Side-chain chemistry of a minibinder for an AsnC-type protein

How does a small helical protein hold on to a surface where greasy and charged groups lie side by side? Our target, an HTH asnC-type domain-containing protein from Alphaproteobacteria, poses that problem. Its site spreads across helix, strand and loop, mixing hydrocarbon side chains with amides, hydroxyls, an aspartate and a lysine. Covering hydrocarbon is generally favorable, but a polar group stripped of its water needs a new partner.

Here is the target: MKLQKKEQQLLDLLKINSRMSAAELGRQLDLARSTVHMMLSKLEDRIIDSYTVRLKGFATENQSSCYVLITRDPKKAKMIEEKMHAMAEVDSLVTVAGLYDFIALVRTSDNQHMDRVLTEIAMMDGIIKTESHIILSEKFNRNL

And here is the starting minibinder, 67 residues long: SSPMFLIVQSLLEAVREGRITEREDLENALRFAERYLASARAYGATPAEVQEARELKRDTEAALAAQ

This is the structural model for those sequences.
């Protein structure tokens, strides 16, 4: 889908601050406020799936987060993907090029929960190797 | 070995090599070590694994004190 230049610019501003007013968006994009409202309605209908919130670190202080690097049997890749998708603790799973095949982002309520999840992943049929990198802090996340 | 012990080893190496430099990151490494030690029996940790987790705690505390 091809976005107009001003539509892409509007979307980029919302990615930084989705609570920016139509008046401020109009000032930054050199558009009338009514034009911004029409563009927002179009983007929300066709492009923007949802708005959400990102919590400050102290609000999630007890959470554990880990990137899991995975080597797996390519014949089992689809089955592994389906099993991982069914696990609520797995926030994302990507296929990568390089020494590993998958990278998963795992988030749990505490370290004991993380241990159970990492063990379940490591024991999954078709998993050859996992390497877990505990996240000490998230410096930033642009959600993109 | 538990995946949690492998994390202990990775953190210990990073602390000893000076690769964790920010106070917040050291504080969270220390918290990880403390929580691991508190639940070491649940992880099936061997005495050698417990010793390495104690070294992680000690070395991280030393790095924090040097801040």
């Amino acid at each position: 889908m091809k976005l107009q230049k001003k539509e892409q610019q509007l979307l980029d501003l919302l990615k930084i601050n989705s609570r920016m007013s139509a008046a401020e968006l109009g000032r930054q994009l050199d558009l009338a406020r009514s034009t911004v409202h029409m563009m927002l309605s179009k983007l929300e209908d066709r492009i923007i799936d949802s708005y959400t919130v990102r919590l400050k670190g102290f609000a999630t202080e007890n959470q554990s987060s880990c990137y899991v690097l995975i080597t797996r049997d390519p014949k089992k890749a689809k089955m592994i993907e389906e099993k991982m998708h069914a696990m609520a603790e797995v926030d994302s799973l990507v296929t990568v090029a390089g020494l590993y095949d998958f990278i998963a982002l795992v988030r749990t309520s505490d370290n004991q929960h993380m241990d159970r999840v990492l063990t379940e992943i490591a024991m999954m049929d078709g998993i050859i190797k996992t390497e877990s990198h505990i996240i000490l802090s998230e410096k930033f996340n642009r959600n993109l | 070995s538990s995946p949690m012990f492998l994390i202990v080893q990775s953190l210990l190496e990073a602390v000893r090599e000076g690769r964790i430099t920010e106070r917040e990151d050291l504080e969270n490494a220390l918290r990880f070590a403390e929580r691991y030690l508190a639940s070491a029996r649940a992880y099936g940790a061997t005495p050698a694994e417990v010793q390495e987790a104690r070294e992680l705690k000690r070395d991280t505390e030393a790095a924090l004190a040097a801040q």

Every structure and every effect on binding described here is a computational prediction, with nothing measured. Each mutant is made from the best design so far, which we call the baseline, and is compared with it.

1. We begin with L11Q, and predicted affinity goes down. In the binder's first helix, L11 rests against the target's I134 and L136, a hydrophobic patch where a strand runs into a loop. The mutant cannot be placed reliably on the target, so we have no new contacts to inspect. A polar amide is presumably a poor cover for those two side chains. We keep the starting design.

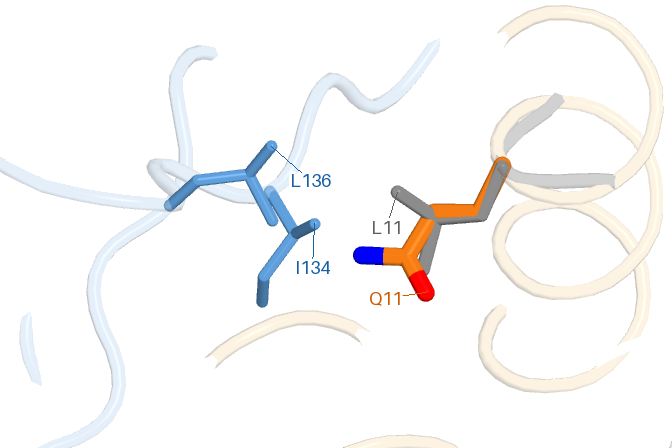
Binder substitution L11Q beside target I134 and L136, with the old side chain in gray, the new one in orange and the target's residues in blue. Here and below, any dashes link polar atoms that lie close in one sampled model; a bond that most other predictions lack is treated as absent in the text.

2. Upon F32L, the complex is predicted to form more readily. F32, in the binder's second helix, lies against target N111 and I134, while leucine keeps only the contact with I134. Elsewhere, binder P3 gains a contact with target T119, and the backbone of binder M4 gains a hydrogen bond to target D115. The smaller side chain may let the first helix settle more snugly. F32L joins the baseline.

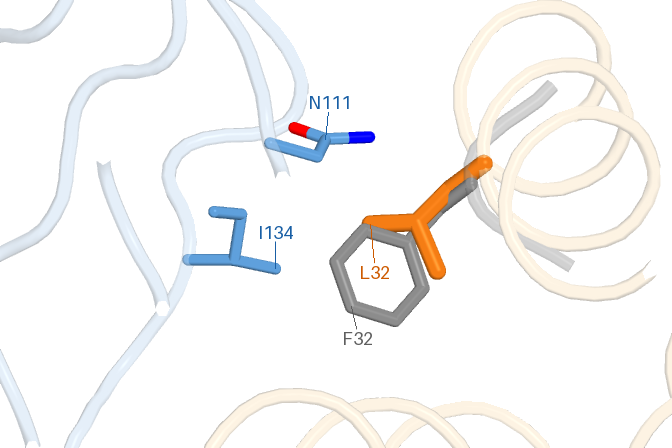
Binder substitution F32L, with target N111 and I134.

3. Next come D25P and Y43Q; relative to the baseline, predicted binding deteriorates sharply. Both sit in the second helix. Binder D25 touches target L136, hydrogen-bonds to S137 and forms a salt bridge with K139. Binder Y43 lies against target Q112 and D115 and hydrogen-bonds to the Q112 backbone. The mutant has no dependable bound arrangement. Proline removes a charge and can disturb a helix, while glutamine removes an aromatic ring, so either could be responsible. Neither is kept.

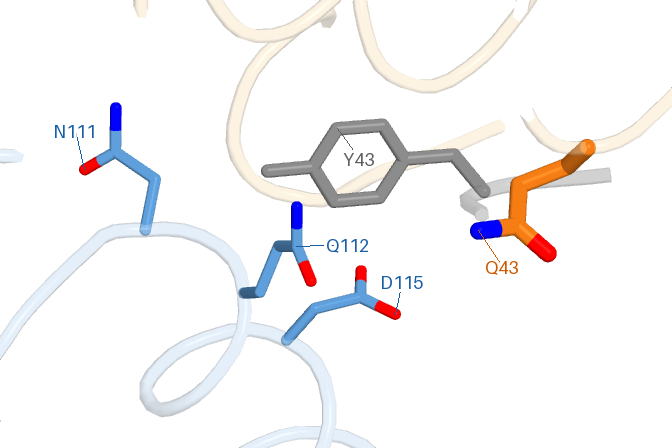
Binder substitution Y43Q, laid onto the earlier design's pose, with target N111, Q112 and D115.

4. With P3L and R31G, computed affinity is down. Binder P3, at the start of the first helix, sits against target L118 and T119, whereas R31, in the second helix, only grazes target E61. Where this mutant docks is uncertain. Leucine may fit less well than the compact proline ring, or glycine may loosen its helix, and we cannot separate the two. The baseline stands.

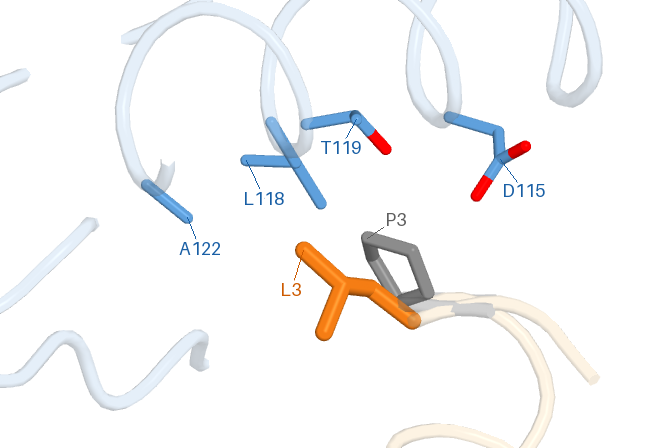
Binder substitution P3L, with target D115, L118, T119 and A122.

5. Upon S39N, the modelled complex forms about as readily as before. Serine at this second-helix position hydrogen-bonds to target Q112, and so does asparagine. A glutamine amide can both donate and accept hydrogen bonds, which may be why either small polar partner serves. With no clear gain, we stay with serine.

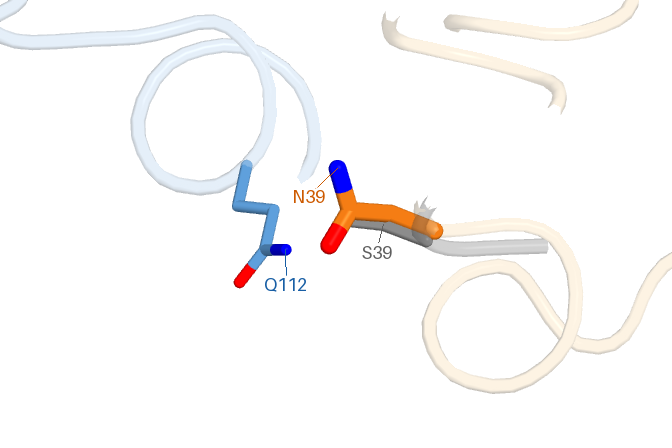
Binder substitution S39N, with target Q112.

6. Now take S2D; against the baseline, predicted binding deteriorates severely. Binder S2 lies in the loop before the first helix and makes only glancing contact with target D115. We get no trustworthy placement for the mutant, but a likely explanation is repulsion between neighboring carboxylates. A residue that contributes little contact can still be a costly place for a charge. Serine stays.

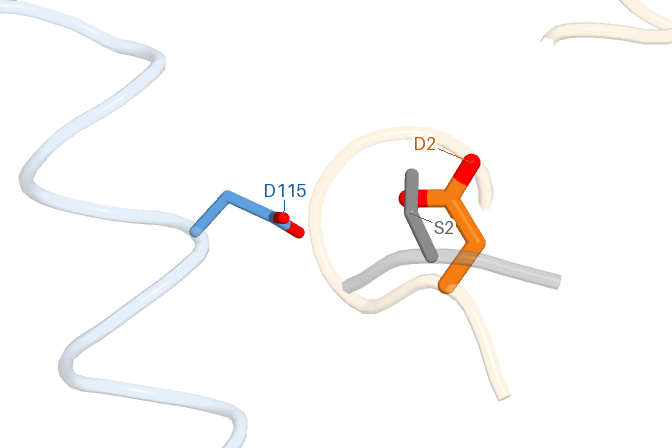
Binder substitution S2D, with target D115.

7. For M4Y, predicted affinity is far down. In the first helix, binder M4 nestles among target N111, M114 and D115, with its backbone hydrogen-bonded to D115. With tyrosine, no convincing complex emerges. Methionine is slender and flexible, and a rigid, bulky ring probably cannot follow the same contour along the target's helix. We keep methionine.

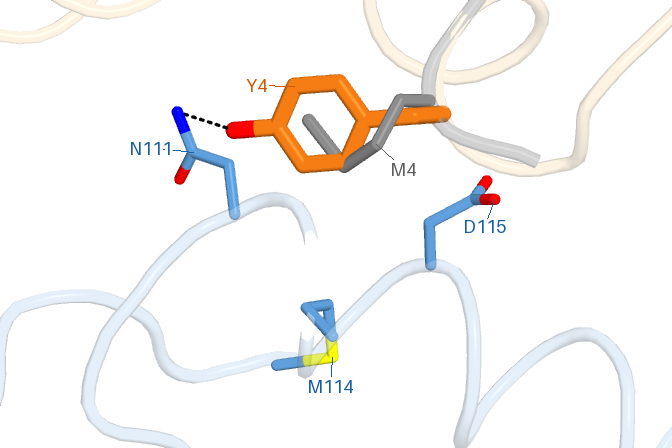
Binder substitution M4Y, with target N111, M114 and D115.

8. Upon P3N, the complex is expected to form less readily. Proline contacts target L118 and T119. Asparagine still touches L118, hydrogen-bonds to T119 and adds a bond from its backbone to target D115, so the contacts alone do not explain the loss. Perhaps proline's rigidity helps organize the start of the helix, which would also fit the mutant containing P3L. The baseline is unchanged.

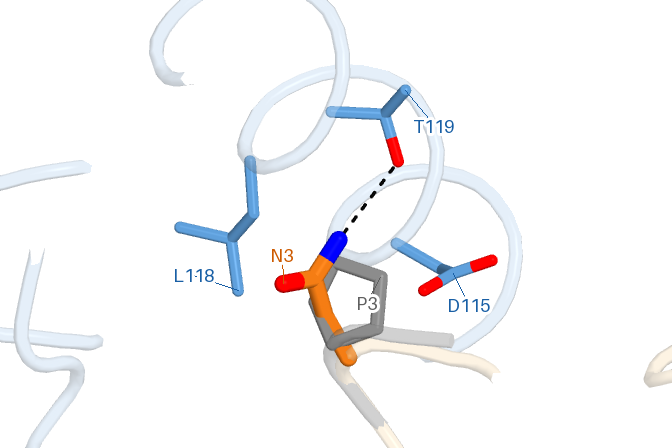
Binder substitution P3N, with target D115, L118 and T119.

9. Our next entry pairs S2H with E24Q, and computed binding falls far below the baseline. Binder S2 brushes target D115, while E24, in the second helix, leans on target S137. The mutant's position on the target is unresolved. Histidine adds bulk near D115, and glutamine removes a negative charge in the neighborhood of target K139. Either might matter, and we carry neither forward.

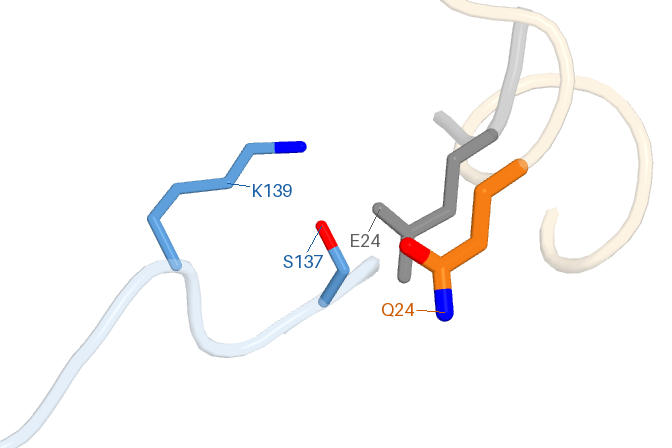
Binder substitution E24Q, with target S137 and K139.

10. With L32A, modelled affinity drops steeply. Binder L32 contacts target I134, and the alanine mutant finds no well-defined seat. Think of the three residues we have seen here: leucine does better than phenylalanine and much better than alanine. That suggests a preferred size, with a lone methyl group too small to cover I134 or to support the binder's own packing. Leucine remains.

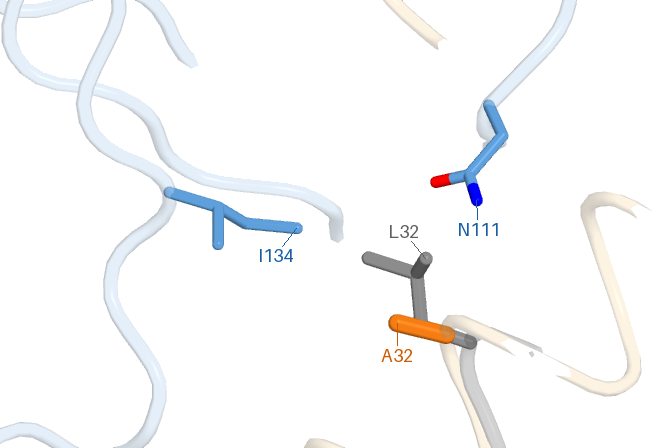
Binder substitution L32A, with target N111 and I134.

11. Upon R35D, the complex is predicted to form much more readily. From the second helix, binder R35 reaches out to hydrogen-bond with target N62. Aspartate changes partners, lying against target N111 and hydrogen-bonding to it. A short carboxylate is a good acceptor for an amide and has less flexibility to lose than arginine, which may explain the gain, although the charge reversal itself could contribute. R35D joins F32L in the baseline.

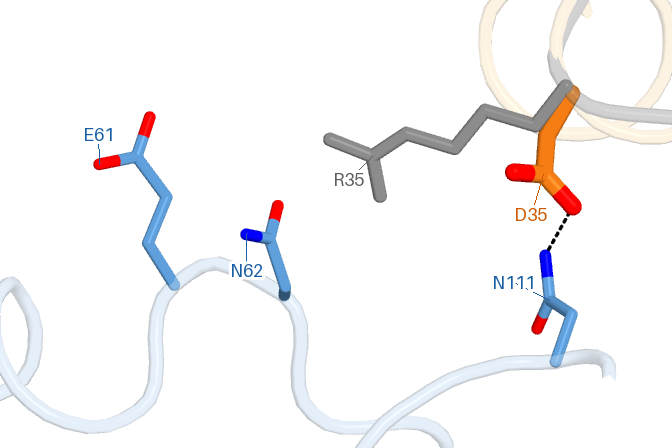
Binder substitution R35D, with target E61, N62 and N111.

12. Consider L11F with D25G; relative to this baseline, predicted binding deteriorates greatly. Binder L11 covers target I134 and L136, and binder D25 engages L136, S137 and K139. The new contacts cannot be assigned with confidence. Phenylalanine may crowd the patch, while glycine gives up the carboxylate and favors a helix less. Both mutants that replace D25 fare badly, but neither changes it alone. We discard the pair.

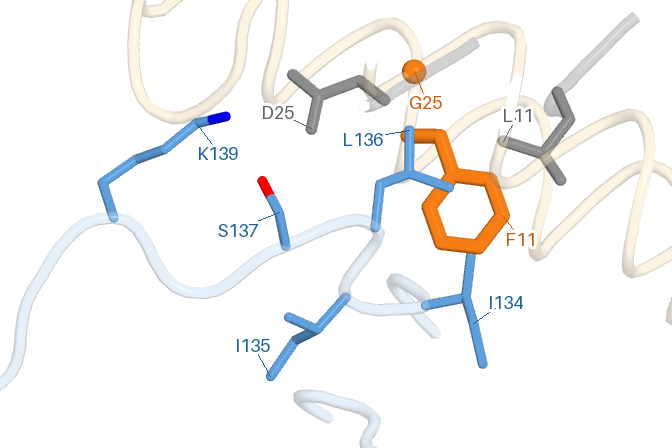
Binder substitutions D25G and L11F, laid onto the earlier design's pose, with target I134, I135, L136, S137 and K139.

13. For L11V with R31L, predicted affinity is up. Where L11 lies against target I134 and L136, valine only skims I134. Binder position 31 has no consistent contact with the target before or after, and binder L32 loses its contact with I134. These contacts do not account for the improvement. Leucine at 31 might act through the binder's own structure or its lower positive charge, but that is conjecture. Both substitutions enter the baseline.

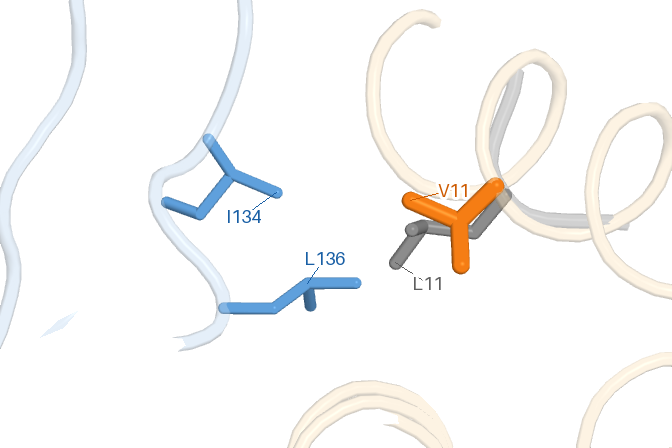
Binder substitution L11V, with target I134 and L136.

14. Upon Y43N, the modelled complex forms far less readily. In this baseline, binder Y43 spreads across target N111, Q112 and D115 and hydrogen-bonds to the Q112 backbone. Asparagine retains just a faint contact with Q112. This single substitution shows that the position matters, probably because tyrosine offers both a broad face and a hydroxyl at the end of a long reach. We keep tyrosine.

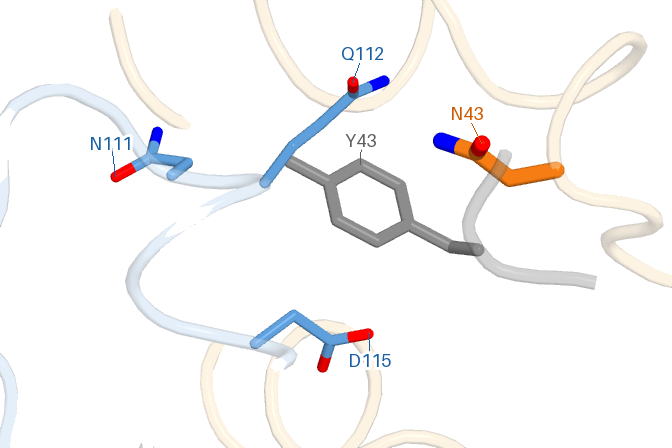
Binder substitution Y43N, with target N111, Q112 and D115.

15. We turn to A29V with Y43L, and predicted binding is much weaker than the baseline's. At position 29, in the second helix, valine makes fuller contact with target L136 than alanine does. Leucine at 43, however, touches only target D115 and loses the hydrogen bond, and binder D35 no longer nestles against target N111. Given Y43N, the missing tyrosine is the likelier cause, though valine may share the blame. Neither is retained.

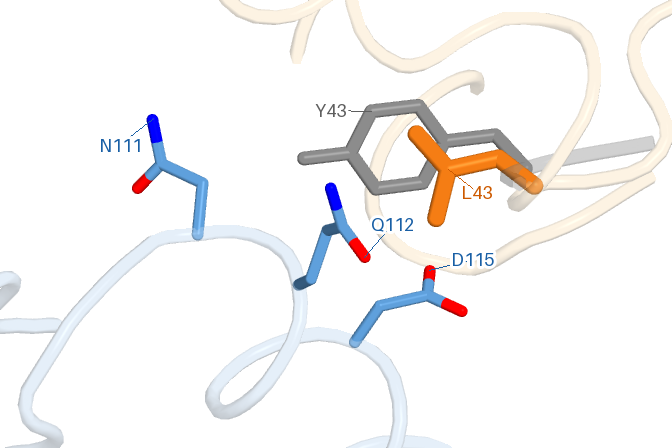
Binder substitution Y43L, with target N111, Q112 and D115.

16. With M4T and I7R, both in the first helix, computed affinity is down by a wide margin. Threonine trades methionine's packing against target N111, M114 and D115 for hydrogen bonds to D115 and the N111 backbone. Binder I7 contacts target S132 and I134, whereas arginine contacts C66 and I134 and forms a salt bridge with D115. Other binder residues adjust: P3 exchanges target T119 for D115, L32 regains I134, and D35 loses its packing against N111. The new polar bonds plausibly fail to repay the lost hydrophobic fit and the cost of shedding water. The baseline holds.

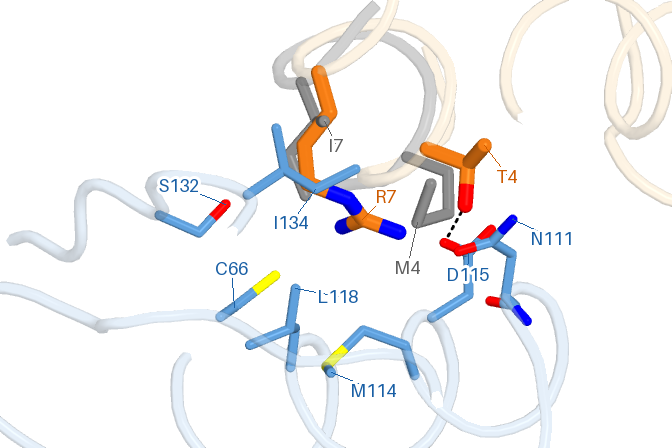
Binder substitutions I7R and M4T, with target residues including C66, N111, M114, D115, S132 and I134.

17. Upon V11L and S39N, the complex is predicted to form about as readily. Valine's light touch on target I134 gives way to leucine's contact with both I134 and L136, and binder L32 meets I134 again. Asparagine at 39, like serine, lies against target Q112 and hydrogen-bonds to it. Since S39N alone is neutral on an earlier baseline, leucine and valine seem roughly interchangeable at 11. That hints that R31L drives the gain in mutant 13, although it is never tested alone. We keep V11 and S39.

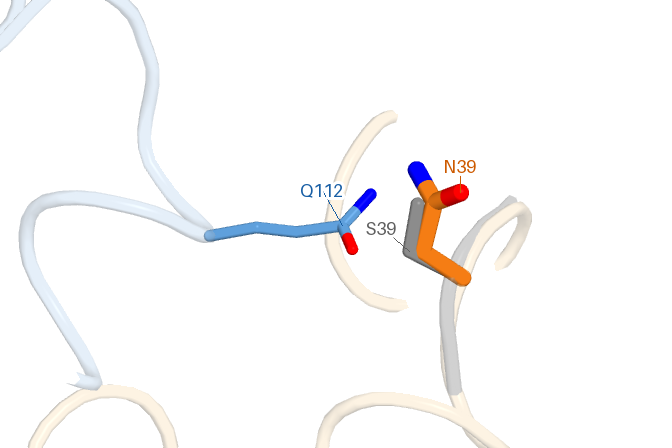
Binder substitution S39N, shown beside target Q112.

18. For E22H, predicted binding stays essentially level with the baseline. Binder E22, in the loop before the second helix, forms a salt bridge with target K139, which histidine scarcely reaches. Salt bridges exposed to water often contribute little, and binder D25 also pairs with this lysine in the baseline, so the second bridge may be dispensable. Glutamate stays.

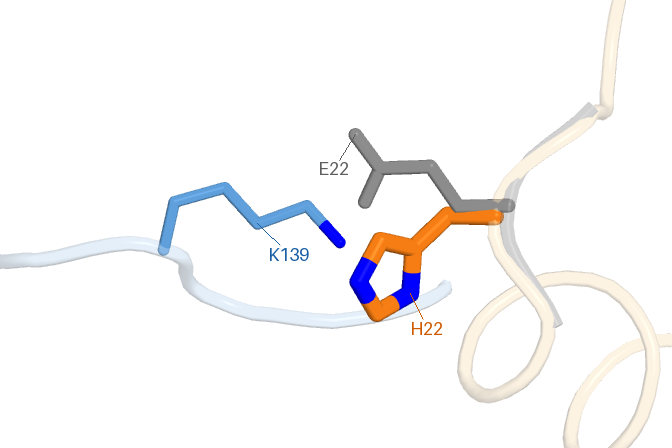
Binder substitution E22H, with target K139.

The best design overall is therefore mutant 13, which carries L11V, R31L, F32L and R35D. It is predicted to bind far better than the starting design, and its interface is modelled with confidence.

Here is its sequence: SSPMFLIVQSVLEAVREGRITEREDLENALLLAEDYLASARAYGATPAEVQEARELKRDTEAALAAQ

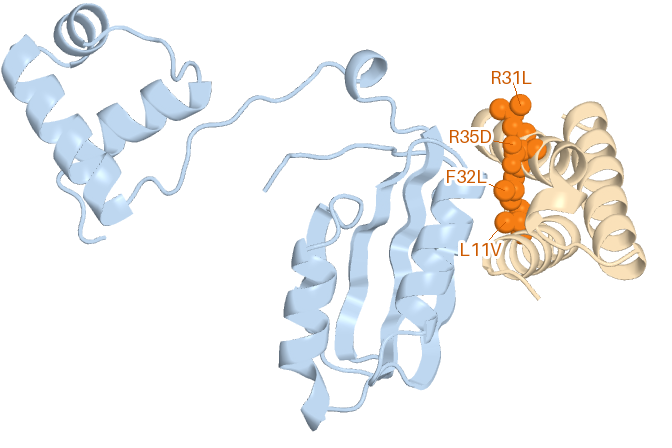
The whole final complex, with the target in pale blue, the binder in pale orange and the side chains that differ from the start as orange spheres.

So what does this target want from a binder? Along the target's helix, the predictions favor a compact proline at binder position 3 against L118 and T119, and a flexible methionine at 4 among N111, M114 and D115. From the binder's second helix, they favor aspartate at 35 to hydrogen-bond with target N111, and tyrosine at 43 to cover the surface and reach the Q112 backbone. Either serine or asparagine serves at 39.

Toward the target's I134 and L136, the favored design presents medium-sized aliphatic side chains: isoleucine at 7, valine or leucine at 11, and leucine at 32, which may partly act by supporting the fold. Binder I20 and N28 also contact L136, but remain untested. Aspartate at 25 appears to anchor target S137 and K139. The evidence for it, as for I7, E24 and L31, comes only from paired substitutions.

The predictions argue against a negative charge at binder position 2, a bulky ring at 4, a polar amide at 11, a tiny side chain at 32 and the loss of tyrosine at 43. At this site they favor side chains that fit the surface, and added hydrogen bonds or salt bridges are no guarantee of stronger predicted binding.